# Redesigning a small binder for a fungal CS domain

The starting design is a 66-residue minibinder whose four strands take part in contacts with a CS domain-containing protein from Dothideomycetidae. All structures and effects described here come from computation rather than measurement.

Target sequence: MEQPTNTTDVKGLKQIVPEVTWAQRSSTTEPEKNHIYMTIVVPDVDKKNLKLDLQPQSLEFTGYSESKKATYHVKMDLFAEIDPAESKINHSTRWIELVMQKKDLNEEYWPRLLKDKQKVHYLKTNFDKWVDEDEQDAVPEDDDYMSRMGGMGAPFRV

Starting binder: EDEQYKLRSIKASSKEEAIEIAKEIAEEFKGYEAEYNFVEGIKEVLVVNFEIDGKLELNVQITILQ

Folding the sequences together gives this model.
């Protein structure tokens, strides 16, 4: 019988393990399209107190949610390396979304997000961003979506 | 309201080195308003938020390793 653990016993304070969702893309030629999408589902985290420690093969998040009045923490050892200097954040009141570049340009997807094969209860697929490895060219990226929603160069209308 | 910004994650061997790195980056981004926060915990992190007109453009996370 396995216990689900949403609380991490780490030095300091009681901490809750957040839900994390992810998806990916791969490219051999375009680093900005060779990336990991990740969402850390923690609301109302103040950007001044956000701790997001990105290393080449790990990520550690610590954030206090003002609405939940709780500290969330998760550390993930990743399947392969990312470039910690090239991460983009979309920070909202509902969650923190990350786009992290994979270090090695590769046509193949990572077989999993985490280094270890052991399933963890907090990690789920981001179905809104999911694209099968062989269908990547048919689905527009966030940059294309952002251009259509707010850009002036696109020849489309609402 | 969403804020979209770039994140840089860097490691340093000491608090002094982290401050030096932050100053170098601040020179690269002259004209930005910078706010510095040391965030304690298992690993201390220097968080630097570079803003223009009150909007966050770059969040730099400098993790201090022992």
């Amino acid at each position: 019988m396995e216990q689900p653990t949403n609380t991490t016993d780490v030095k300091g304070l009681k901490q809750i393990v957040p839900e994390v969702t992810w998806a990916q893309r791969s490219s051999t030629t375009e680093p900005e399209k060779n990336h990991i999408y990740m969402t850390i589902v923690v609301p109302d985290v103040d950007k001044k107190n956000l701790k997001l420690d990105l290393q080449p093969q790990s990520l550690e998040f610590t954030g206090y949610s003002e609405s939940k009045k709780a500290t969330y923490h998760v550390k993930m050892d990743l399947f392969a390396e990312i470039d910690p200097a090239e991460s983009k954040i979309n920070h909202s009141t509902r969650w923190i979304e990350l786009v992290m570049q994979k270090k090695d340009l590769n046509e193949e997807y990572w077989p999993r997000l985490l280094k270890d094969k052991q399933k963890v209860h907090y990690l789920k697929t981001n179905f809104d961003k999911w694209v099968d490895e062989d269908e990547q060219d048919a689905v527009p990226e966030d940059d294309d979506y952002m251009s259509r929603m707010g850009g002036m160069g696109a020849p489309f209308r609402v | 309201e969403d804020e979209q910004y770039k994140l840089r994650s860097i490691k340093a061997s000491s608090k002094e080195e982290a401050i030096e790195i932050a100053k170098e980056i601040a020179e690269e981004f002259k004209g930005y308003e910078a706010e510095y926060n040391f965030v304690e915990g298992i690993k201390e992190v220097l968080v630097v938020n570079f803003e223009i007109d009150g909007k966050l453009e770059l969040n730099v996370q400098i993790t201090i390793l022992q």

The binder's first strand pairs with the target's backbone: Glu3 with target His91, Tyr5 with Ile89, and Leu7 with Ser87. Binder Leu7 also rests against target Leu52, Leu54 and Ile89. The other strands face the target stretch from Lys47 to Asp53, where binder Glu35 and Glu51 form salt bridges and Gln61 hydrogen-bonds to the backbone.

Each mutant is built on the best design so far and compared with it. Its changes carry forward only if it comes out ahead.

1. Does changing lysine 43 to tyrosine raise binding? Prediction: it doesn't; it lowers it. Binder Lys43 sits in a loop and makes a backbone hydrogen bond to target Lys51. Tyrosine could keep that bond, so the contact doesn't explain the loss, and the mutant has no reliable pose to inspect.

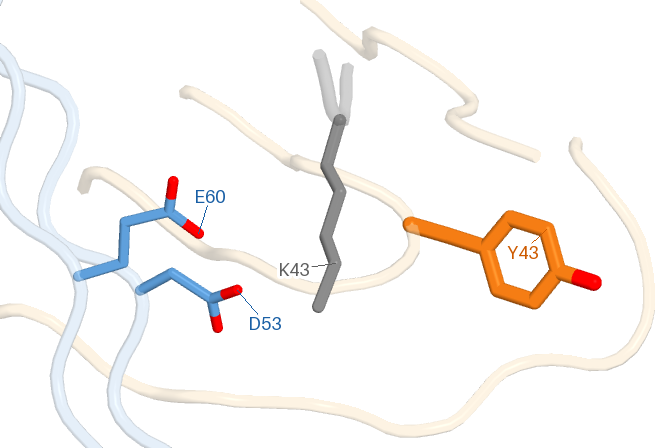
Lysine 43 to tyrosine, laid onto the earlier pose near target Asp53 and Glu60, with the old side chain gray, the new one orange and target residues blue. Dashes in these pictures mark polar contacts in a single prediction; the text follows the consensus of the predictions, so the two can differ.

2. What happens when the binder carries leucine 56 to valine? Prediction: binding deteriorates. Leu56, on the fourth strand, leans against target Lys47. The mutant's placement is uncertain, but shorter, beta-branched valine may fit that lysine's hydrocarbon stem less well.

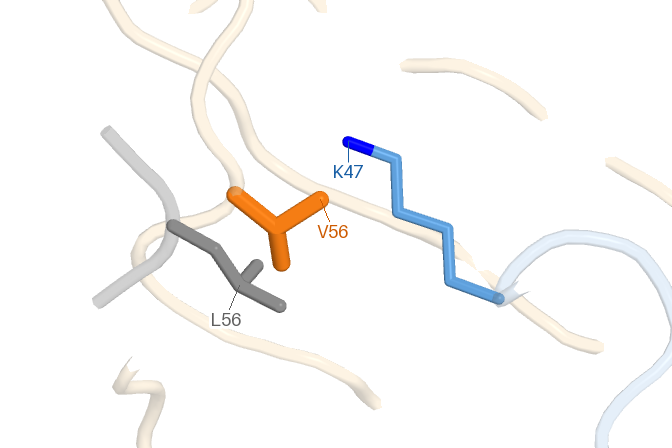
Leucine 56 to valine, beside target Lys47.

3. Do leucine 7 to phenylalanine, serine 9 to asparagine and glutamine 61 to isoleucine damage binding? Prediction: they do, severely. Binder Leu7 occupies a hydrophobic patch, while Ser9 and Gln61 hydrogen-bond to the target backbone at Leu54 and at Leu50 and Leu52, respectively. No convincing complex emerges. Crowding or lost hydrogen bonds could be responsible, but the effects can't be separated.

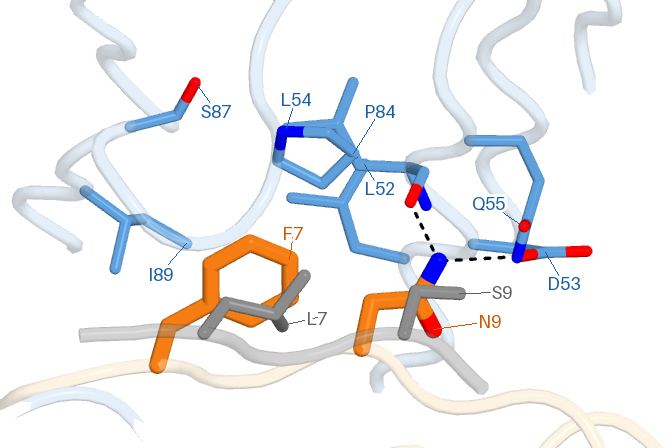
Leucine 7 to phenylalanine and serine 9 to asparagine, with target Leu52, Leu54, Pro84 and Ile89.

4. How does binding shift, if at all, with glutamine 4 to isoleucine, tyrosine 5 to alanine and lysine 11 to leucine? Prediction: it shifts sharply downward. These first-strand residues touch target Asn90, Ile89 and His91, and Gln55, respectively. Alanine removes a whole aromatic ring, a plausible cost, though three changes and an unresolved pose leave the cause open.

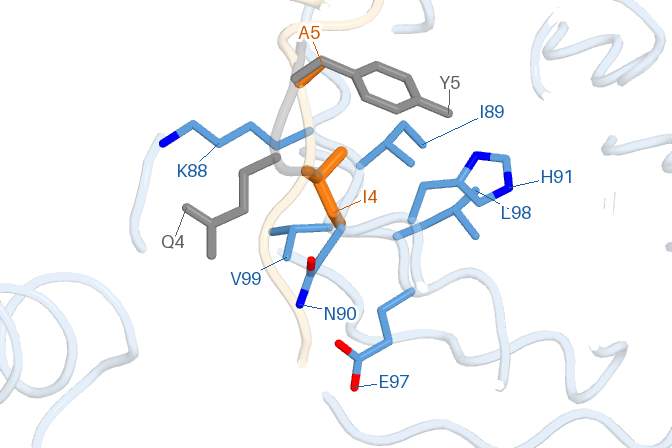
Glutamine 4 to isoleucine and tyrosine 5 to alanine, laid onto the earlier pose near target Ile89, Asn90 and His91.

5. Is binding increased, decreased or unchanged by aspartate 2 to threonine with isoleucine 52 to lysine? Prediction: increased. Binder Thr2 still touches target Asn90 and Ser92 but lacks aspartate's hydrogen bond, and third-strand position 52 has no lasting target contact either way. Elsewhere, binder Asn49 and Asn59 gain hydrogen bonds to the backbone of target Lys47, while binder Lys6 loses its salt bridge to Glu86. The benefit may be indirect, and both changes carry forward.

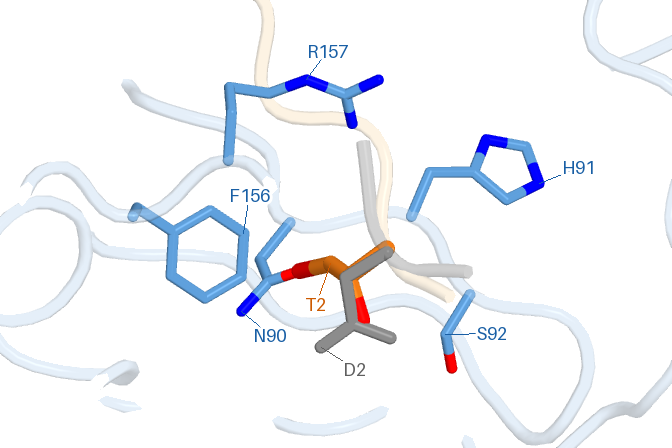
Aspartate 2 to threonine, near target Asn90, His91 and Ser92.

6. How do threonine 2 to serine, glutamate 3 to alanine and valine 45 to isoleucine compare with the best design so far? Prediction: the mutant falls far short. Binder Thr2 touches target Asn90 and Ser92, Glu3 packs and pairs charges with Lys47, and Val45 rests on Lys51. The mutant finds no dependable pose. Alanine may be too short to cover Lys47, though it isn't tested alone.

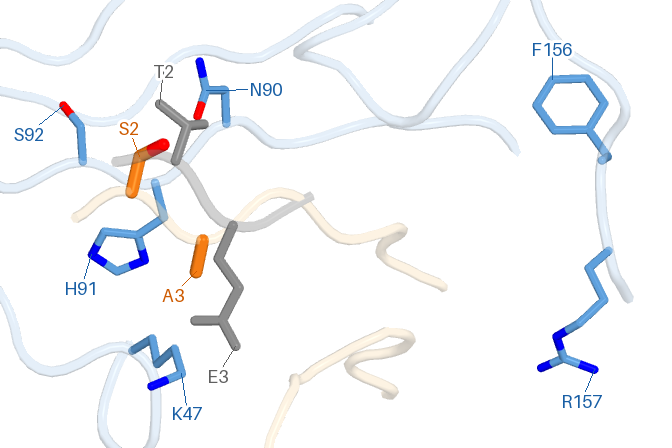
Glutamate 3 to alanine and threonine 2 to serine, with target Lys47, Asn90 and Ser92.

7. Does threonine 2 to serine alone raise binding? Prediction: it doesn't; it lowers it. Serine gains a hydrogen bond to target Asn90 and still touches Ser92, but no longer packs against Asn90. Binder Gln4 also picks up target Met149. In this setting, threonine's methyl group may be worth more than the new contacts.

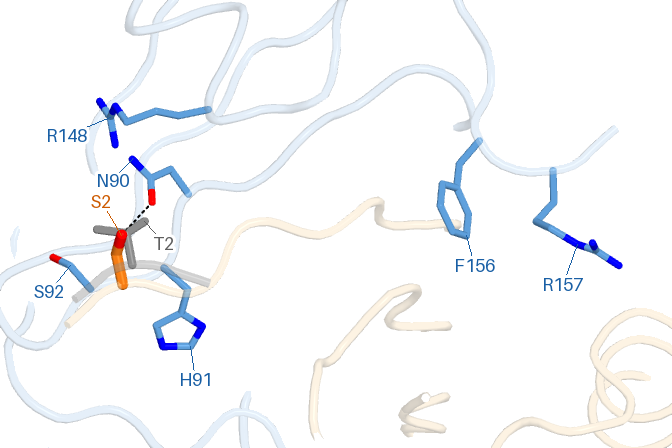
Threonine 2 to serine, near target Asn90 and Ser92.

8. What happens with phenylalanine 29 to tyrosine and asparagine 37 to tryptophan? Prediction: binding deteriorates badly. Binder Phe29 is a loop residue with no persistent target contact. Second-strand Asn37 hydrogen-bonds to target Asn49 and the backbone of Lys48. Tryptophan is unlikely to reproduce those bonds, but with no trustworthy pose, neither change can be singled out.

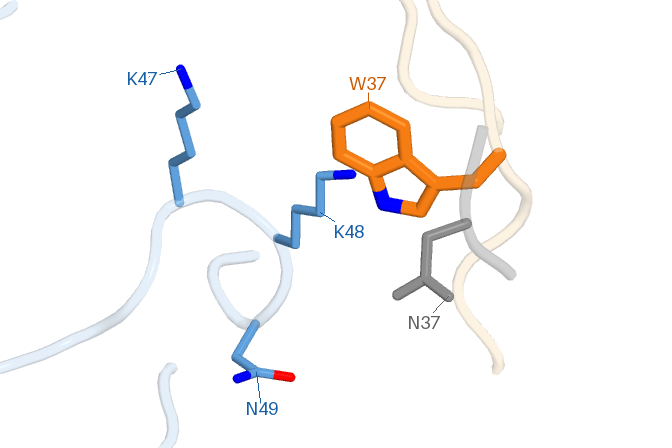
Asparagine 37 to tryptophan, beside target Lys47, Lys48 and Asn49.

9. Does tyrosine 5 to phenylalanine damage binding? Prediction: it does, heavily. Binder Tyr5 lies against target Ile89 and His91 and hydrogen-bonds to the histidine. Phenylalanine lacks only the hydroxyl, yet the complex becomes uncertain, suggesting that this group helps seat the strand in this design.

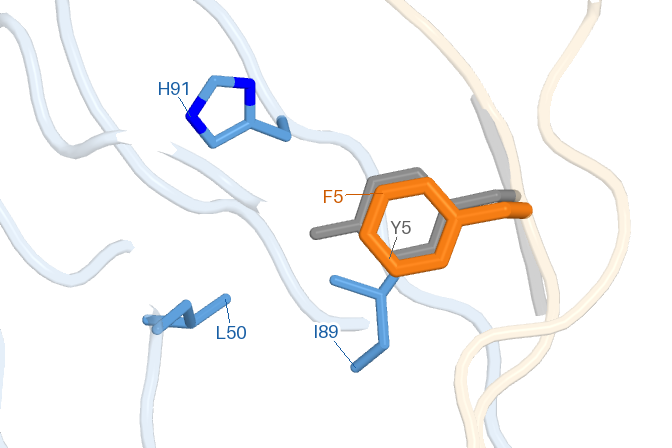
Tyrosine 5 to phenylalanine, with target Leu50, Ile89 and His91.

10. How does binding shift with leucine 56 to isoleucine and glutamine 61 to isoleucine? Prediction: steeply downward. On the fourth strand, Leu56 touches target Lys47, and Gln61 bonds to the backbone of target Leu50 and Leu52. Isoleucine reshapes the former and strips the amide from the latter. Either could explain why no clear pose forms.

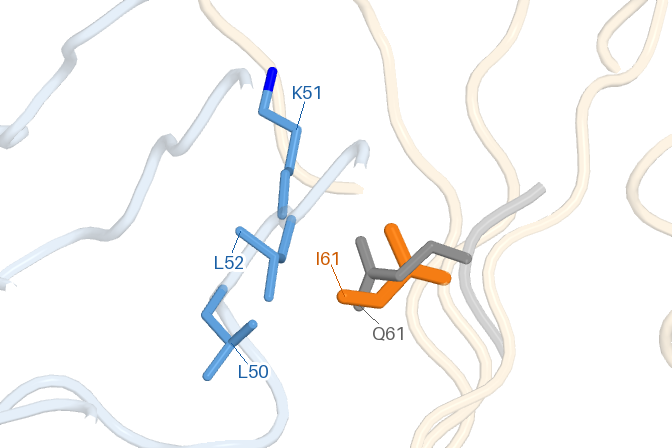
Glutamine 61 to isoleucine, near target Leu50, Lys51 and Leu52.

11. Do glutamate 3 to leucine, glutamine 4 to histidine and glycine 41 to arginine increase binding, decrease it or leave it unchanged? Prediction: it is greatly decreased. Binder Glu3 forms a salt bridge with target Lys47, Gln4 now touches Met146, and loop residue Gly41 grazes Lys51. Arginine would add bulk and positive charge near that lysine, but the mutant can't be placed reliably and the cause is unresolved.

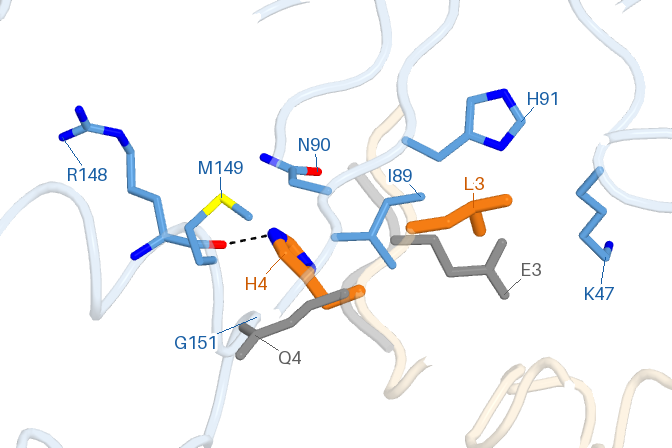
Glutamine 4 to histidine and glutamate 3 to leucine, with target Lys47, Asn90, His91 and Met149.

12. How does glutamate 40 to leucine compare with the best design so far? Prediction: it underperforms. This loop position keeps its backbone bond to target Lys51 and gains contacts with target Thr7, Thr8 and Asp9. Binder Lys43 and Thr63 engage target Asp53, but Ser9 lets go of it, Asn59 loses its bond to Lys47, and Gln61 stops packing on Lys51. Contacts with the target's N-terminal tail may be poor compensation.

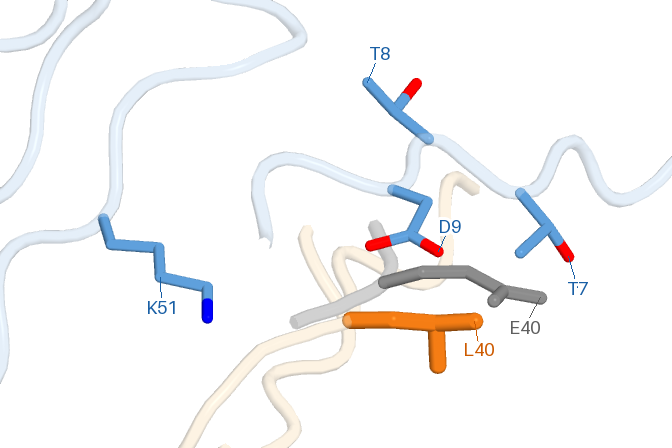
Glutamate 40 to leucine, with target Thr7, Thr8, Asp9 and Lys51.

13. Do glutamine 4 to methionine, glutamate 35 to arginine and leucine 56 to lysine raise binding? Prediction: they don't; they lower it greatly. Binder Gln4 touches target Met146, Glu35 pairs with Lys48, and Leu56 rests on Lys47. No firm pose results. Two new positive charges facing these lysines suggest repulsion, though no change is isolated.

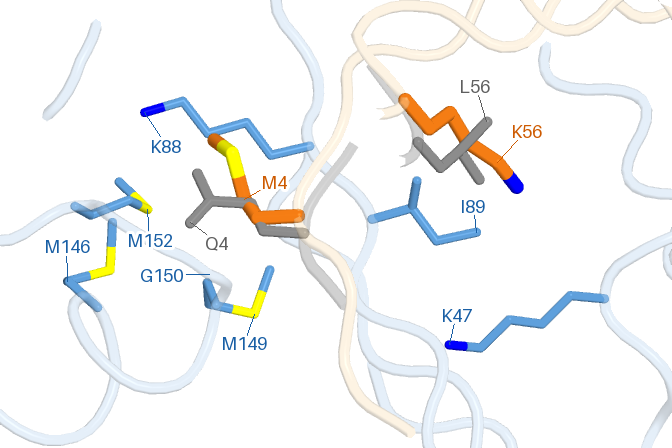
Glutamine 4 to methionine and leucine 56 to lysine, with target Lys47, Met146 and Met149.

14. What happens with threonine 2 to serine, glutamate 3 to leucine and lysine 43 to proline? Prediction: binding improves. Binder Ser2 hydrogen-bonds to target Asn90. Leu3 gives up the salt bridge but still packs on Lys47 and pairs with His91. Pro43 keeps the backbone bond to Lys51, loses a salt bridge to target Glu60, and may stiffen the loop. Binder Glu35 also loses its bridge to Lys48, while binder Asn49 gains packing on Lys47. Serine alone was unfavorable, so the gain presumably depends on one or both companions. All three carry forward.

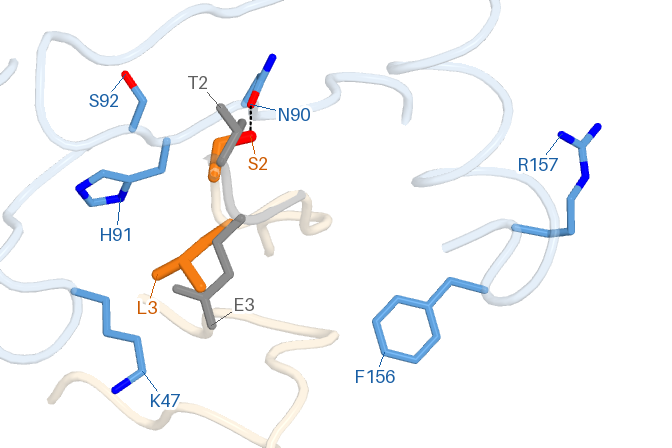
Glutamate 3 to leucine and threonine 2 to serine, near target Lys47, Asn90, His91 and Ser92.

15. Do serine 2 to glutamate and proline 43 to leucine damage binding? Prediction: they do; it suffers greatly. Binder Ser2 bonds to target Asn90, and Pro43's backbone to Lys51. The mutant has no settled placement. Glutamate may be too long for its site, or leucine may reshape the loop.

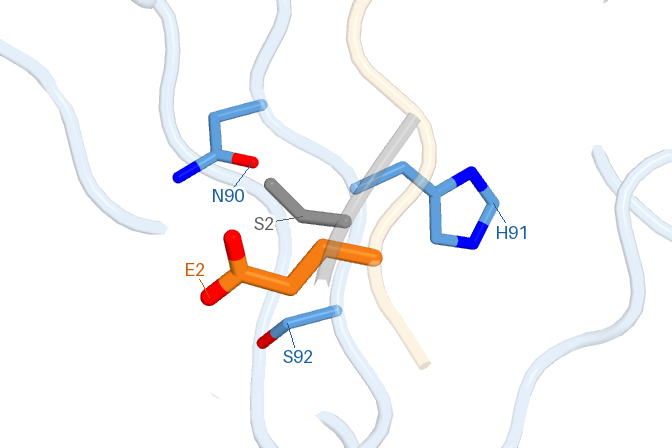
Serine 2 to glutamate, beside target Asn90, His91 and Ser92.

16. How does binding shift with glutamine 61 to methionine? Prediction: far downward. Methionine is similar in size but lacks the amide that bonds to the backbone of target Leu50 and Leu52, and no credible pose remains. Along with both isoleucine mutants, this suggests the position needs hydrogen bonding as well as bulk.

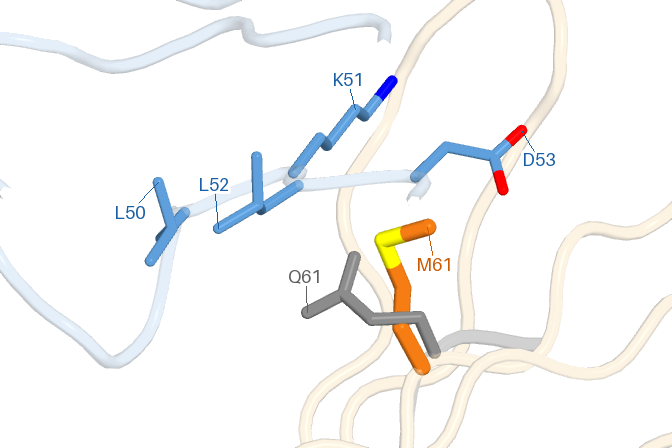
Glutamine 61 to methionine, with target Leu50, Lys51, Leu52 and Asp53.

17. Is binding increased, decreased or unchanged by asparagine 37 to tryptophan alone? Prediction: greatly increased. Binder Trp37 trades hydrogen bonds with target Lys48 and Asn49 for packing against Lys47 and Lys48, whose long side chains plausibly suit a broad aromatic ring. Binder Lys6 regains target Glu86 and Gln4 touches Asn90, while Tyr5 loses His91 and Glu35 leaves Lys48. The change is kept. Mutant 8 may have suffered from its tyrosine 29 or from its different background.

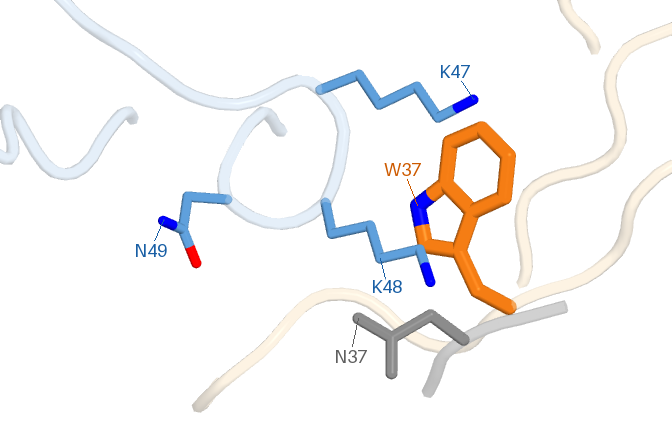
Asparagine 37 to tryptophan, beside target Lys47, Lys48 and Asn49.

Mutant 17 is the best design overall, with a confidently modelled interface and predicted binding far better than the start. It carries Ser2, Leu3, Trp37, Pro43 and Lys52.

Final binder: ESLQYKLRSIKASSKEEAIEIAKEIAEEFKGYEAEYWFVEGIPEVLVVNFEKDGKLELNVQITILQ

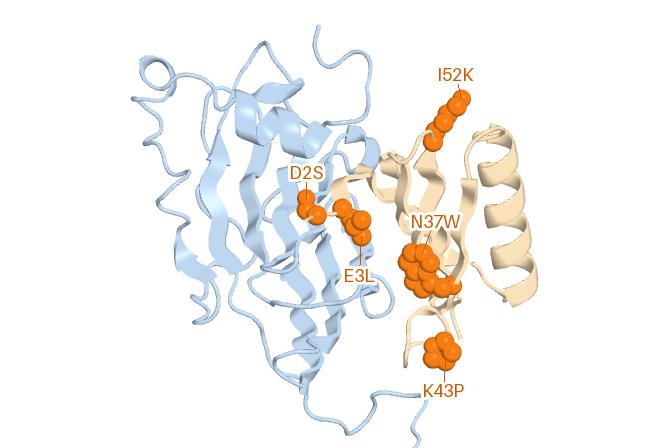
The final complex, with the target pale blue, the binder pale orange and side chains that differ from the start as orange spheres.

For this target, the predictions favor a first strand paired with target Ile89 and His91, with binder Leu7 against target Leu52 and Ile89 and a small polar Ser9 reaching the backbone. They favor tyrosine at binder position 5, although its bond to His91 is absent from the final model, and glutamine at 61 to hydrogen-bond with the target backbone at Leu52. Around target Lys47 and Lys48, they favor packing from Trp37, with Leu3 and acidic Glu35 alongside and leucine retained at 56. Ser2 and Pro43 are supported only in combination with Leu3.

The predictions argue against nonpolar replacements at binder position 61, removing the hydroxyl at 5, leucine at 40, tyrosine at 43 and, more tentatively, positive charges facing the target's lysines. They also depend on context: a change that fares poorly in one combination can belong to a better design in another.